Nanobody mutations against a Stomatobaculum SH3 domain-containing protein

The target was an SH3 domain-containing protein from Stomatobaculum, possibly a single domain of it, and the binder was a nanobody (VHH).

Target sequence: MYLVCRSAAMYHSLTMFVSNCAESISLRESPSTQARALRQSPFGAPVTVLESAENGFYEVIYNGRRGYALAQYLSY

Starting nanobody: QVQLQESGGGLVQAGGSLRLSCAASGSPVSNYVNTWYRQAPGKQREWVATMLRSGDTYYASSVEGRFTLSRDNAKNTVYLQMNSLKPEDTAVYYCNLYRRRTHYWGQGTQVTVSS

Here is the predicted structure of the unmutated complex.
């Protein structure tokens, strides 16, 4: 896995928050709405955004777990 | 319209326990997602725990196993039971209720954990 990168350095992570949902969103094992949900991440919880991924997902860390979440449910 | 009052904070020695209360007026607490946040001096506000309207609970890894959310609908109050407290838990704790793009906040209650 590689972050958005200038040169070989890892991109500095950004904190975003779960939003635009009724109560929670799925943290998935791959960047697809068909992928297995690893965790639910509740509204207002922080995630660390590592990199953009396919299908409108970001690769994120939520509560120590790496996975994928739809970008439409994350905001600053 | 909805007003929140946190209470139950105070000074406690490491290893001790406190129970924070968030009493609401104006609407039933069961209609809202309840989140607790905390903020220590000079630090960003930190997510602590969330209870969904269903009663399902989620905890930050730093507090999981030590903190427990609960809700008493008859008293219109949500609680954060804090056990095995550590100095790093020292902060002002804020109760939040959320629904339909609206947030309601309390004024905060201070928790101080001495070593």
């Amino acid at each position: 896995m590689y972050l958005v990168c200038r040169s070989a350095a890892m991109y500095h992570s950004l904190t975003m928050f779960v939003s635009n949902c009724a109560e929670s969103i799925s943290l998935r094992e791959s960047p697809s709405t068909q992928a297995r949900a690893l965790r639910q991440s509740p509204f207002g919880a922080p995630v660390t955004v590592l990199e953009s991924a396919e299908n409108g997902f970001y690769e994120v860390i939520y509560n120590g777990r790496r996975g994928y979440a739809l970008a439409q449910y994350l905001s600053y | 319209q909805v007003q929140l009052q946190e209470s139950g904070g105070g000074l406690v020695q490491a290893g001790g326990s406190l129970r924070l209360s968030c009493a609401a007026s104006g609407s039933p607490v069961s209609n809202y997602v309840n989140t607790w946040y905390r903020q220590a001096p000079g630090k960003q506000r930190e997510w602590v725990a969330t209870m969904l309207r269903s009663g399902d609970t989620y905890y930050a890894s730093s507090v999981e196993g030590r903190f427990t959310l609960s809700r008493d609908n008859a008293k219109n109050t949500v609680y954060l039971q804090m056990n095995s407290l550590k100095p790093e838990d020292t902060a002002v704790y804020y109760c939040n209720l959320y629904r339909r793009r609206t947030h309601y906040w309390g004024q905060g209650t201070q928790v101080t954990v001495s070593s």

The site comprised target strand residues S24, R39, Q40, P42, G44, A45, P46 and Y62, and loop residues A22, E23, F43 and N63. Numbering ran sequentially along each chain, without an antibody scheme. All structures and outcomes here were computed predictions, and none was measured in an assay. Each design was made from the best one so far, called the parent sequence.

1. The first design combined T50I, Y58F and Y59L in CDR2. The starting nanobody had no reliable pose, so the old residues had no assignable contacts. The design ranked worse and was dropped. It also lacked a reliable pose, leaving no structural explanation.

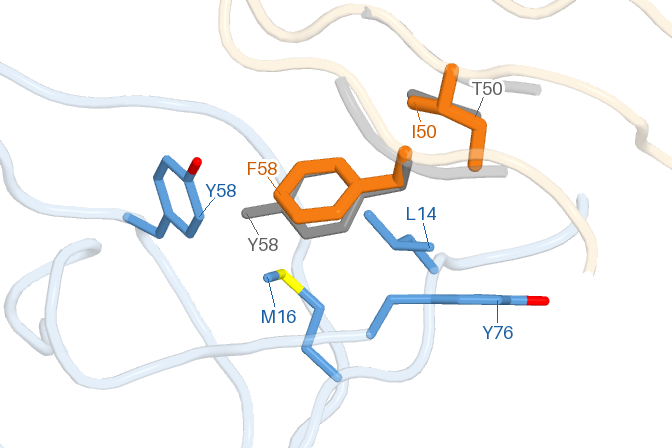
Y58F and T50I near target L14, M16, Y58 and Y76, with the old binder laid onto the new pose, old side chains in gray, new ones in orange and target residues in blue. These views use one predicted model apiece and draw its polar contacts as dashes; the text counts only contacts that most of the models share.

2. Y58D alone replaced a CDR2 tyrosine with no known partner. This design ranked far better and became the parent sequence. D58 formed a salt bridge with target R39 and a hydrogen bond to target Y62. A short, negative side chain able to engage both probably gave the nanobody an anchor.

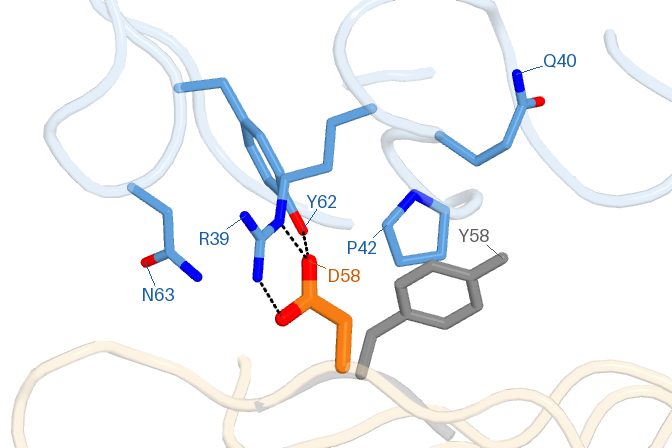
Y58D with target R39, Q40, P42, Y62 and N63.

3. T50V, D58Q and H103F came together. T50 had rested on target P42, D58 had engaged target R39 and Y62, and H103 in CDR3 had lain against target F43. The result ranked far worse. V50 and F103 kept their packing, and Q58 hydrogen-bonded to target Y62 and the Q40 backbone, but the salt bridge was gone. Elsewhere, binder W47 reached target N63, binder R100 bonded to target A22 through the backbone, and binder R53 lost its backbone bond to target E23. The missing charge was a plausible cause, though not an isolated one.

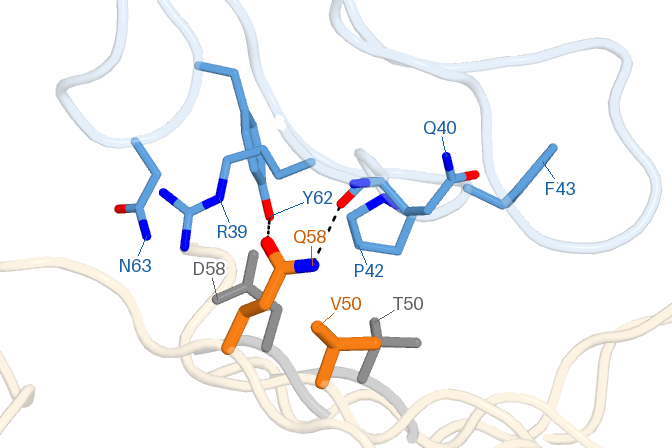
D58Q and T50V with target R39, Q40, P42 and Y62.

4. Next were R53N, D58I and Y98M. R53 and D58 had formed salt bridges with target E23 and R39, respectively, while Y98 in CDR3 had touched target F43 and hydrogen-bonded to the target C21 backbone. The design ranked far worse and could not be placed reliably. Removing both charge pairs may have left too little to orient it.

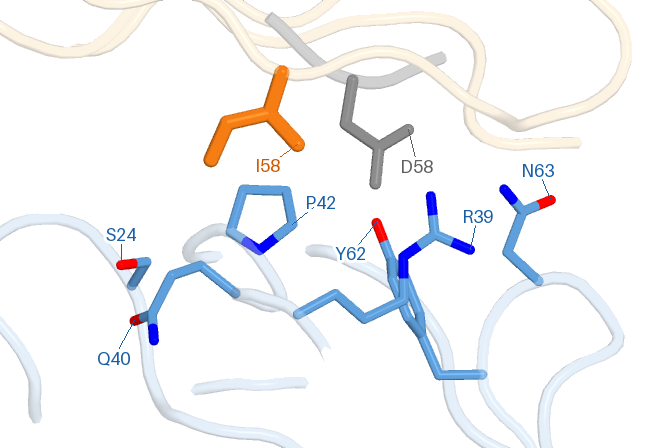
D58I beside target R39, Q40, Y62 and N63.

5. V33I, R53V and Y98S spanned all three CDRs. V33 and R53 had contacted target E23, and Y98 had met target C21 and F43. This combination ranked far worse, with no dependable pose. Loss of the arginine's charge or the tyrosine's bulk could have contributed, as could the larger residue at 33.

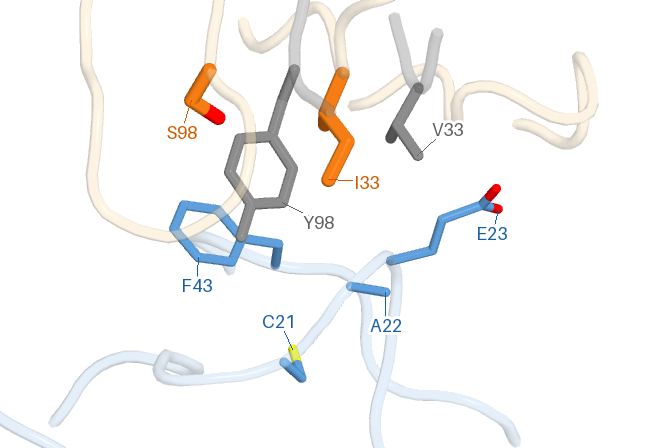
V33I and Y98S with target C21, A22, E23 and F43.

6. R101H changed a CDR3 residue that only grazed target N20. The ranking was essentially unchanged, and the parent sequence was kept. H101 made no persistent contact, suggesting that the arginine side chain had contributed little.

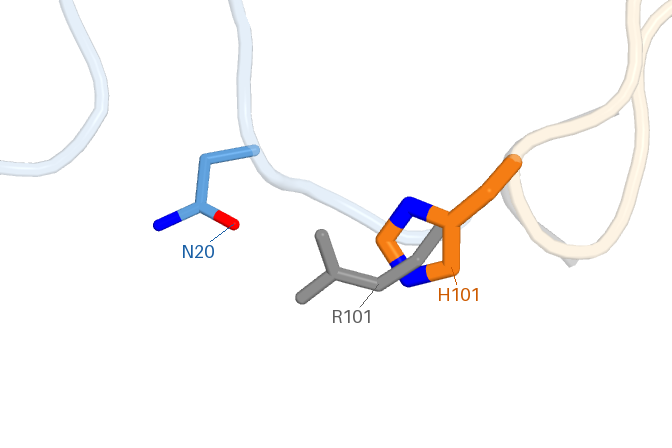
R101H beside target N20.

7. This design carried L52K, Y59H and H103F. In CDR2, L52 had leaned on target E23 and Y59 had made a backbone hydrogen bond to target N63, while H103 had touched target F43. It ranked far worse. All the replacements kept those interactions, so the contacts did not explain the drop.

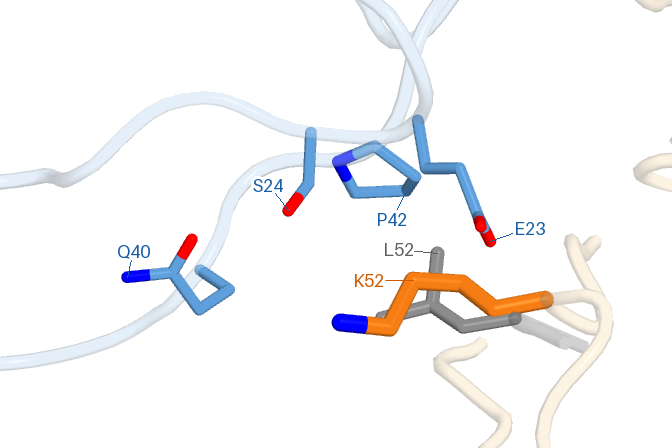
L52K with target E23, S24, Q40 and P42.

8. T50F, R53Y and D58Q altered the residue lying on target P42 and the salt-bridge partners of target E23 and R39. The design ranked far worse, and its placement became uncertain. Neutral replacements could not preserve the charge pairs, and a phenyl ring at 50 may have crowded the target proline.

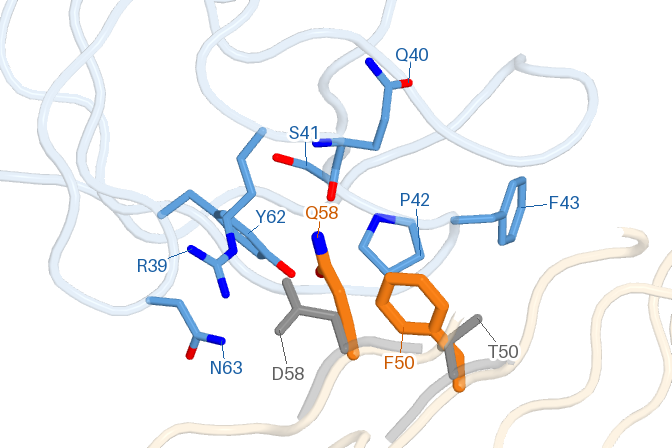
D58Q and T50F, laid onto the earlier design's pose, with target R39, P42, F43 and Y62.

9. L52A shortened the leucine that sat against target E23. On its own, this mutation ranked far worse and left no trustworthy pose. The leucine's bulk probably supported either the interface or the shape of CDR2.

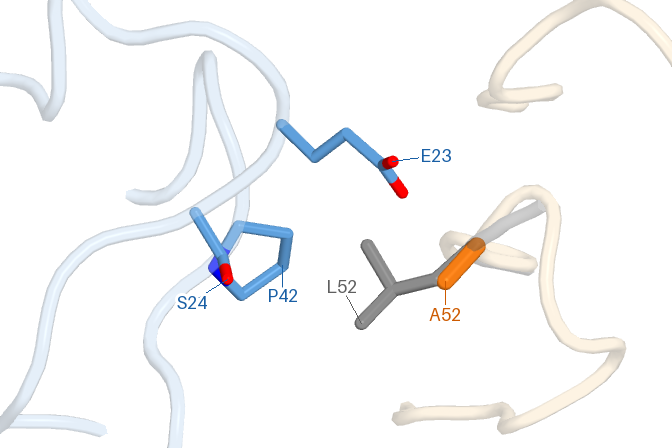
L52A, laid onto the earlier design's pose, with target E23, S24 and P42.

10. T50M, R53H and Y59K changed CDR2 residues that had contacted target P42, E23 and N63, respectively. The design ranked far worse, so the parent sequence still carried only Y58D. No reliable pose emerged. Histidine, shorter and mostly neutral, was likely a poor substitute for arginine, although the other mutations may have shared the blame.

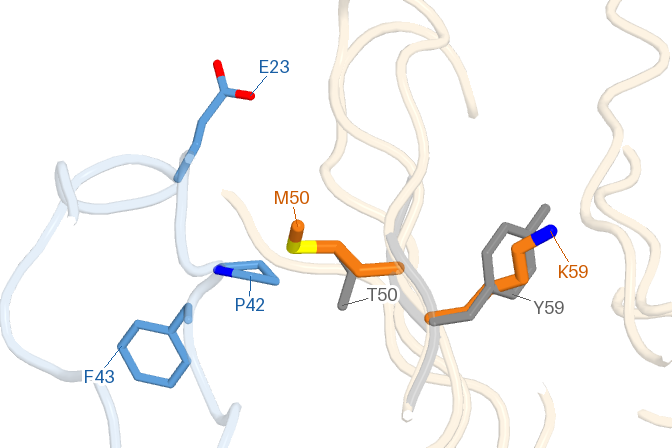
T50M and Y59K, laid onto the earlier design's pose, with target E23, P42 and F43.

11. Y59A and Y98L replaced two tyrosines. The first had made a backbone bond to target N63, and the second had contacted target C21 and F43. The pair ranked better, and both mutations entered the parent sequence. A59 kept the backbone bond, which required no ring. L98 gave up the hydrogen bond to target C21 but stayed against F43, suggesting that nonpolar packing sufficed there. Neither mutation could be credited alone.

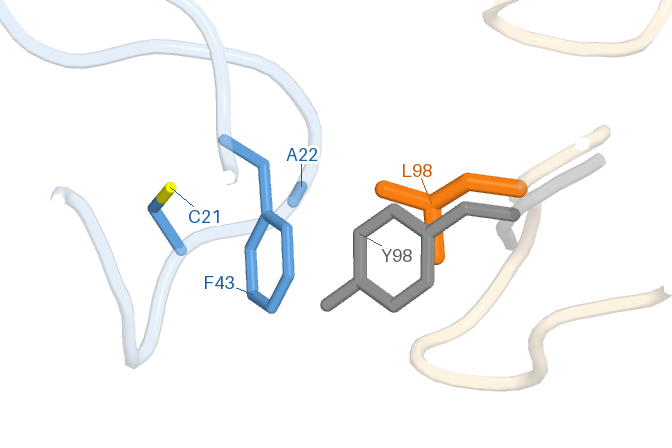
Y98L with target C21, A22 and F43.

12. L52I and R53L changed neighbors that had both touched target E23, with R53 also supplying a salt bridge and a backbone bond. This design ranked far worse and had no well-defined pose. Leucine could not pair with the glutamate's charge, a likely cost, and isoleucine's different branching may have added to it.

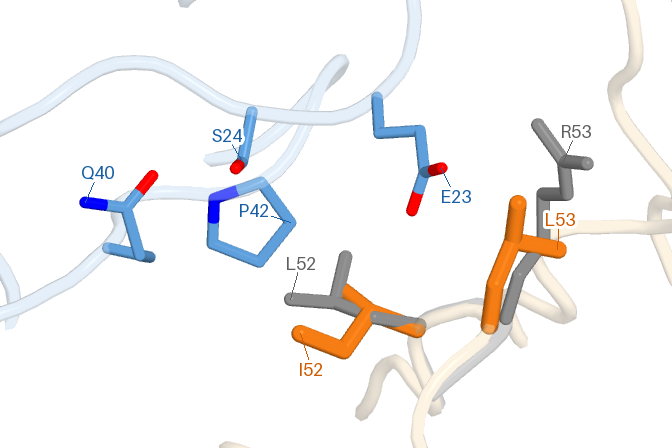
L52I and R53L, laid onto the earlier design's pose, with target E23, S24, Q40 and P42.

13. T57V and R101G accompanied the reversion A59Y. T57 had no lasting contact, A59 had held the backbone bond to target N63, and in this parent sequence R101 had hydrogen-bonded to target N20 and touched C21. The design ranked better and became the parent sequence. V57 brushed target R39, Y59 kept the backbone bond, and G101 formed a backbone-to-backbone hydrogen bond with target A22. Binder framework residue Y37 gained contacts with target F43 and G44, and L98 reached target E23. Binder W47 lost its packing on target Y62, while target E23 lost the L52 contact and the R53 backbone bond. Glycine's flexibility may have let CDR3 settle closer, but its effect was not isolated.

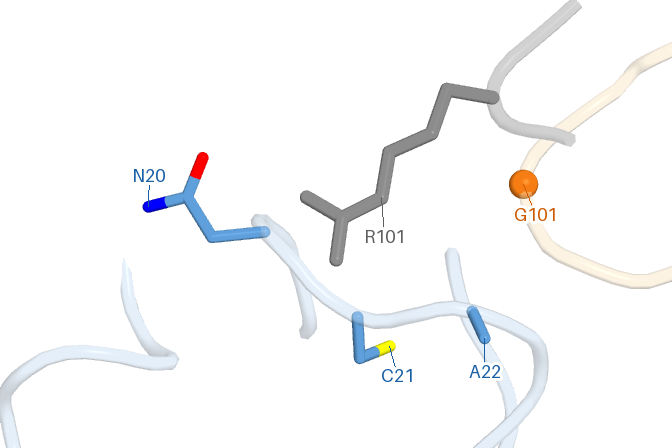
R101G with target N20, C21 and A22.

14. R53I removed only the arginine that lay against target E23 and paired with its charge. The design ranked far worse and could not be positioned with confidence. This single mutation supported the inference that the position needed a long, positive side chain, in keeping with the earlier N, V, Y, H and L variants.

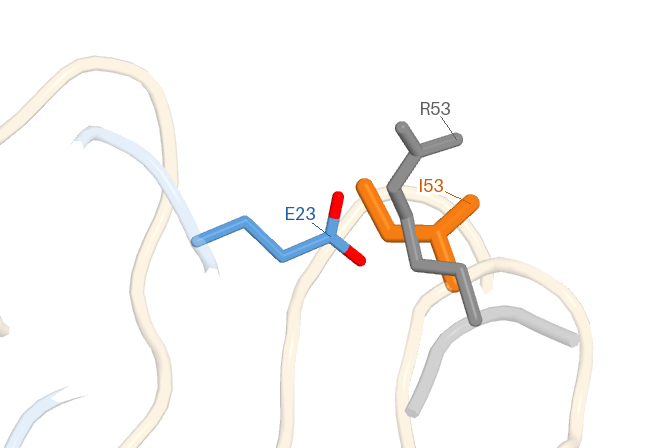
R53I beside target E23.

15. V57L and L98P were paired. V57 had made glancing contact with target R39, and L98 had nestled against target E23 and F43. The outcome was a far worse ranking, without a reliable pose. Proline restricts the backbone and lacks an amide hydrogen, so it may have distorted the base of CDR3, though V57L could not be excluded.

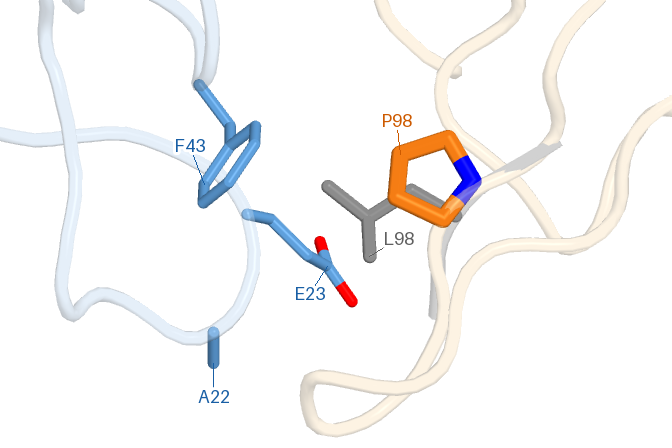
L98P, laid onto the earlier design's pose, with target A22, E23 and F43.

16. D58R reversed the charge of the residue that engaged target R39 and Y62. It ranked far worse, and no convincing pose remained. Arginine would have forfeited the salt bridge and probably repelled target R39.

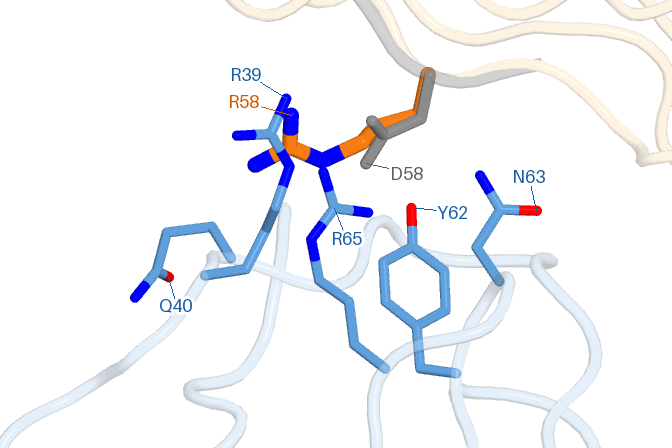
D58R, laid onto the earlier design's pose, with target R39, Y62, N63 and R65.

17. V57R replaced the valine that skimmed target R39. The design ranked about level with the parent sequence, which was retained. R57 made a backbone hydrogen bond to target R39, while binder Y37 lost its packing against target G44. Tolerance of such different side chains suggested that position 57 was peripheral.

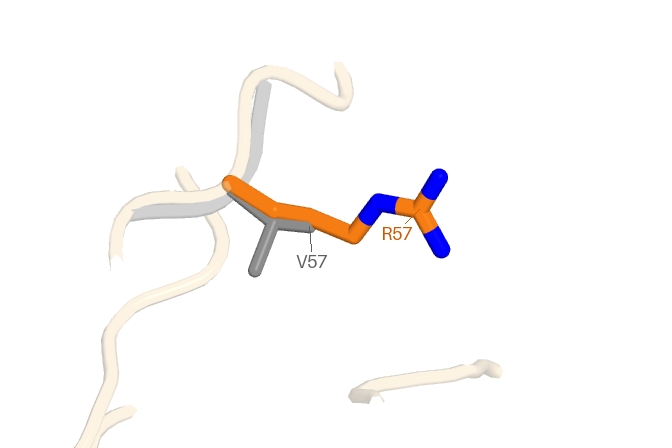
V57R, with no target residue close enough to be drawn.

18. L98K and R99H changed adjacent CDR3 residues. L98 had rested on target E23 and F43, and R99 had formed a salt bridge with target E23. This design ranked worse. K98 still touched target F43 and hydrogen-bonded to the target C21 and A22 backbones, but H99 had no stable contact. Binder W47 and L52 gained packing, whereas binder Y37 lost its contacts with target F43 and G44, and R100 lost its backbone bond to target E23. The gains apparently did not offset these losses and the missing salt bridge.

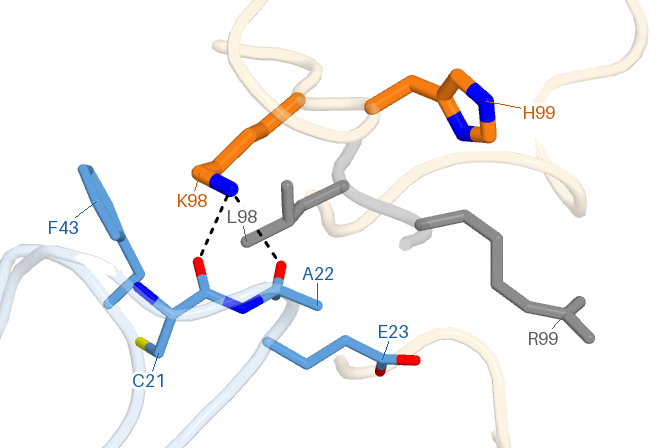
L98K and R99H with target C21, A22, E23 and F43.

19. R53I, D56G and L98I were combined. R53 had paired with target E23, D56 in CDR2 had only just reached target R39, and L98 had contacted target E23 and F43. The design ranked far worse and lacked a dependable pose. R53I had done the same alone, so little could be inferred about the other two mutations.

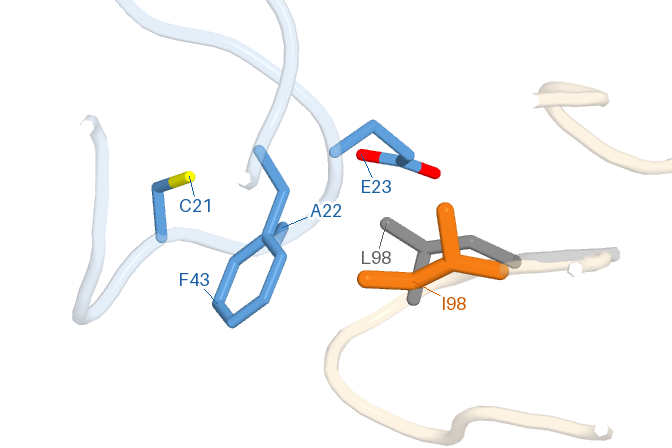
L98I with target C21, A22, E23 and F43.

The best overall was design 13, which differed from the start by T57V, Y58D, Y98L and R101G. It ranked far better than the starting nanobody, and its interface was predicted with confidence.

Final sequence: QVQLQESGGGLVQAGGSLRLSCAASGSPVSNYVNTWYRQAPGKQREWVATMLRSGDVDYASSVEGRFTLSRDNAKNTVYLQMNSLKPEDTAVYYCNLLRRGTHYWGQGTQVTVSS

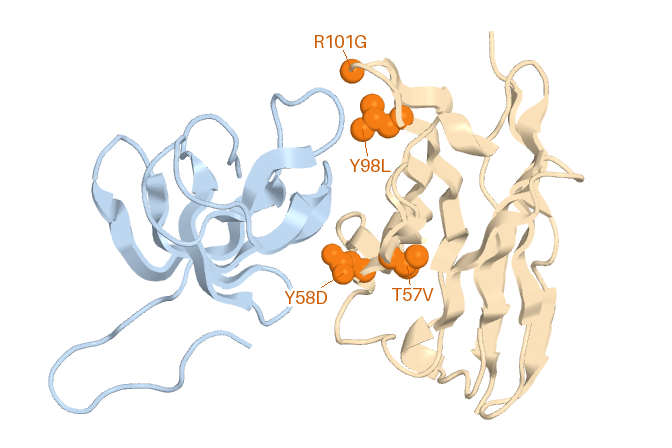
The whole final complex, with the target in pale blue, the binder in pale orange and side chains that differ from the start as orange spheres.

Against this target, the predictions favored complementary charges: an aspartate at binder position 58 facing target R39 and Y62, and an arginine at 53 facing target E23. Single mutations supported both. Binder R99 also paired with target E23, although it was never changed alone.

Around these charges, the modelled interface favored close packing. Binder L98 and H103 lay against target F43, V33 and L98 against target E23, and the small T50 against target P42. Framework aromatics contributed too, with W47 covering target P42, G44, A45, P46 and N63, and Y37 meeting target F43 and G44. Binder positions 59, 100 and 101 supplied backbone hydrogen bonds. Improved designs had tyrosine or alanine at 59, the best had glycine at 101, and 57 accepted valine or arginine.

The predictions argued against neutralizing or reversing the charge at 58, replacing R53, or trimming L52 to alanine. Bulky residues at 50, proline at 98 and phenylalanine at 103 also appeared unfavorable, but they were tested only alongside other mutations.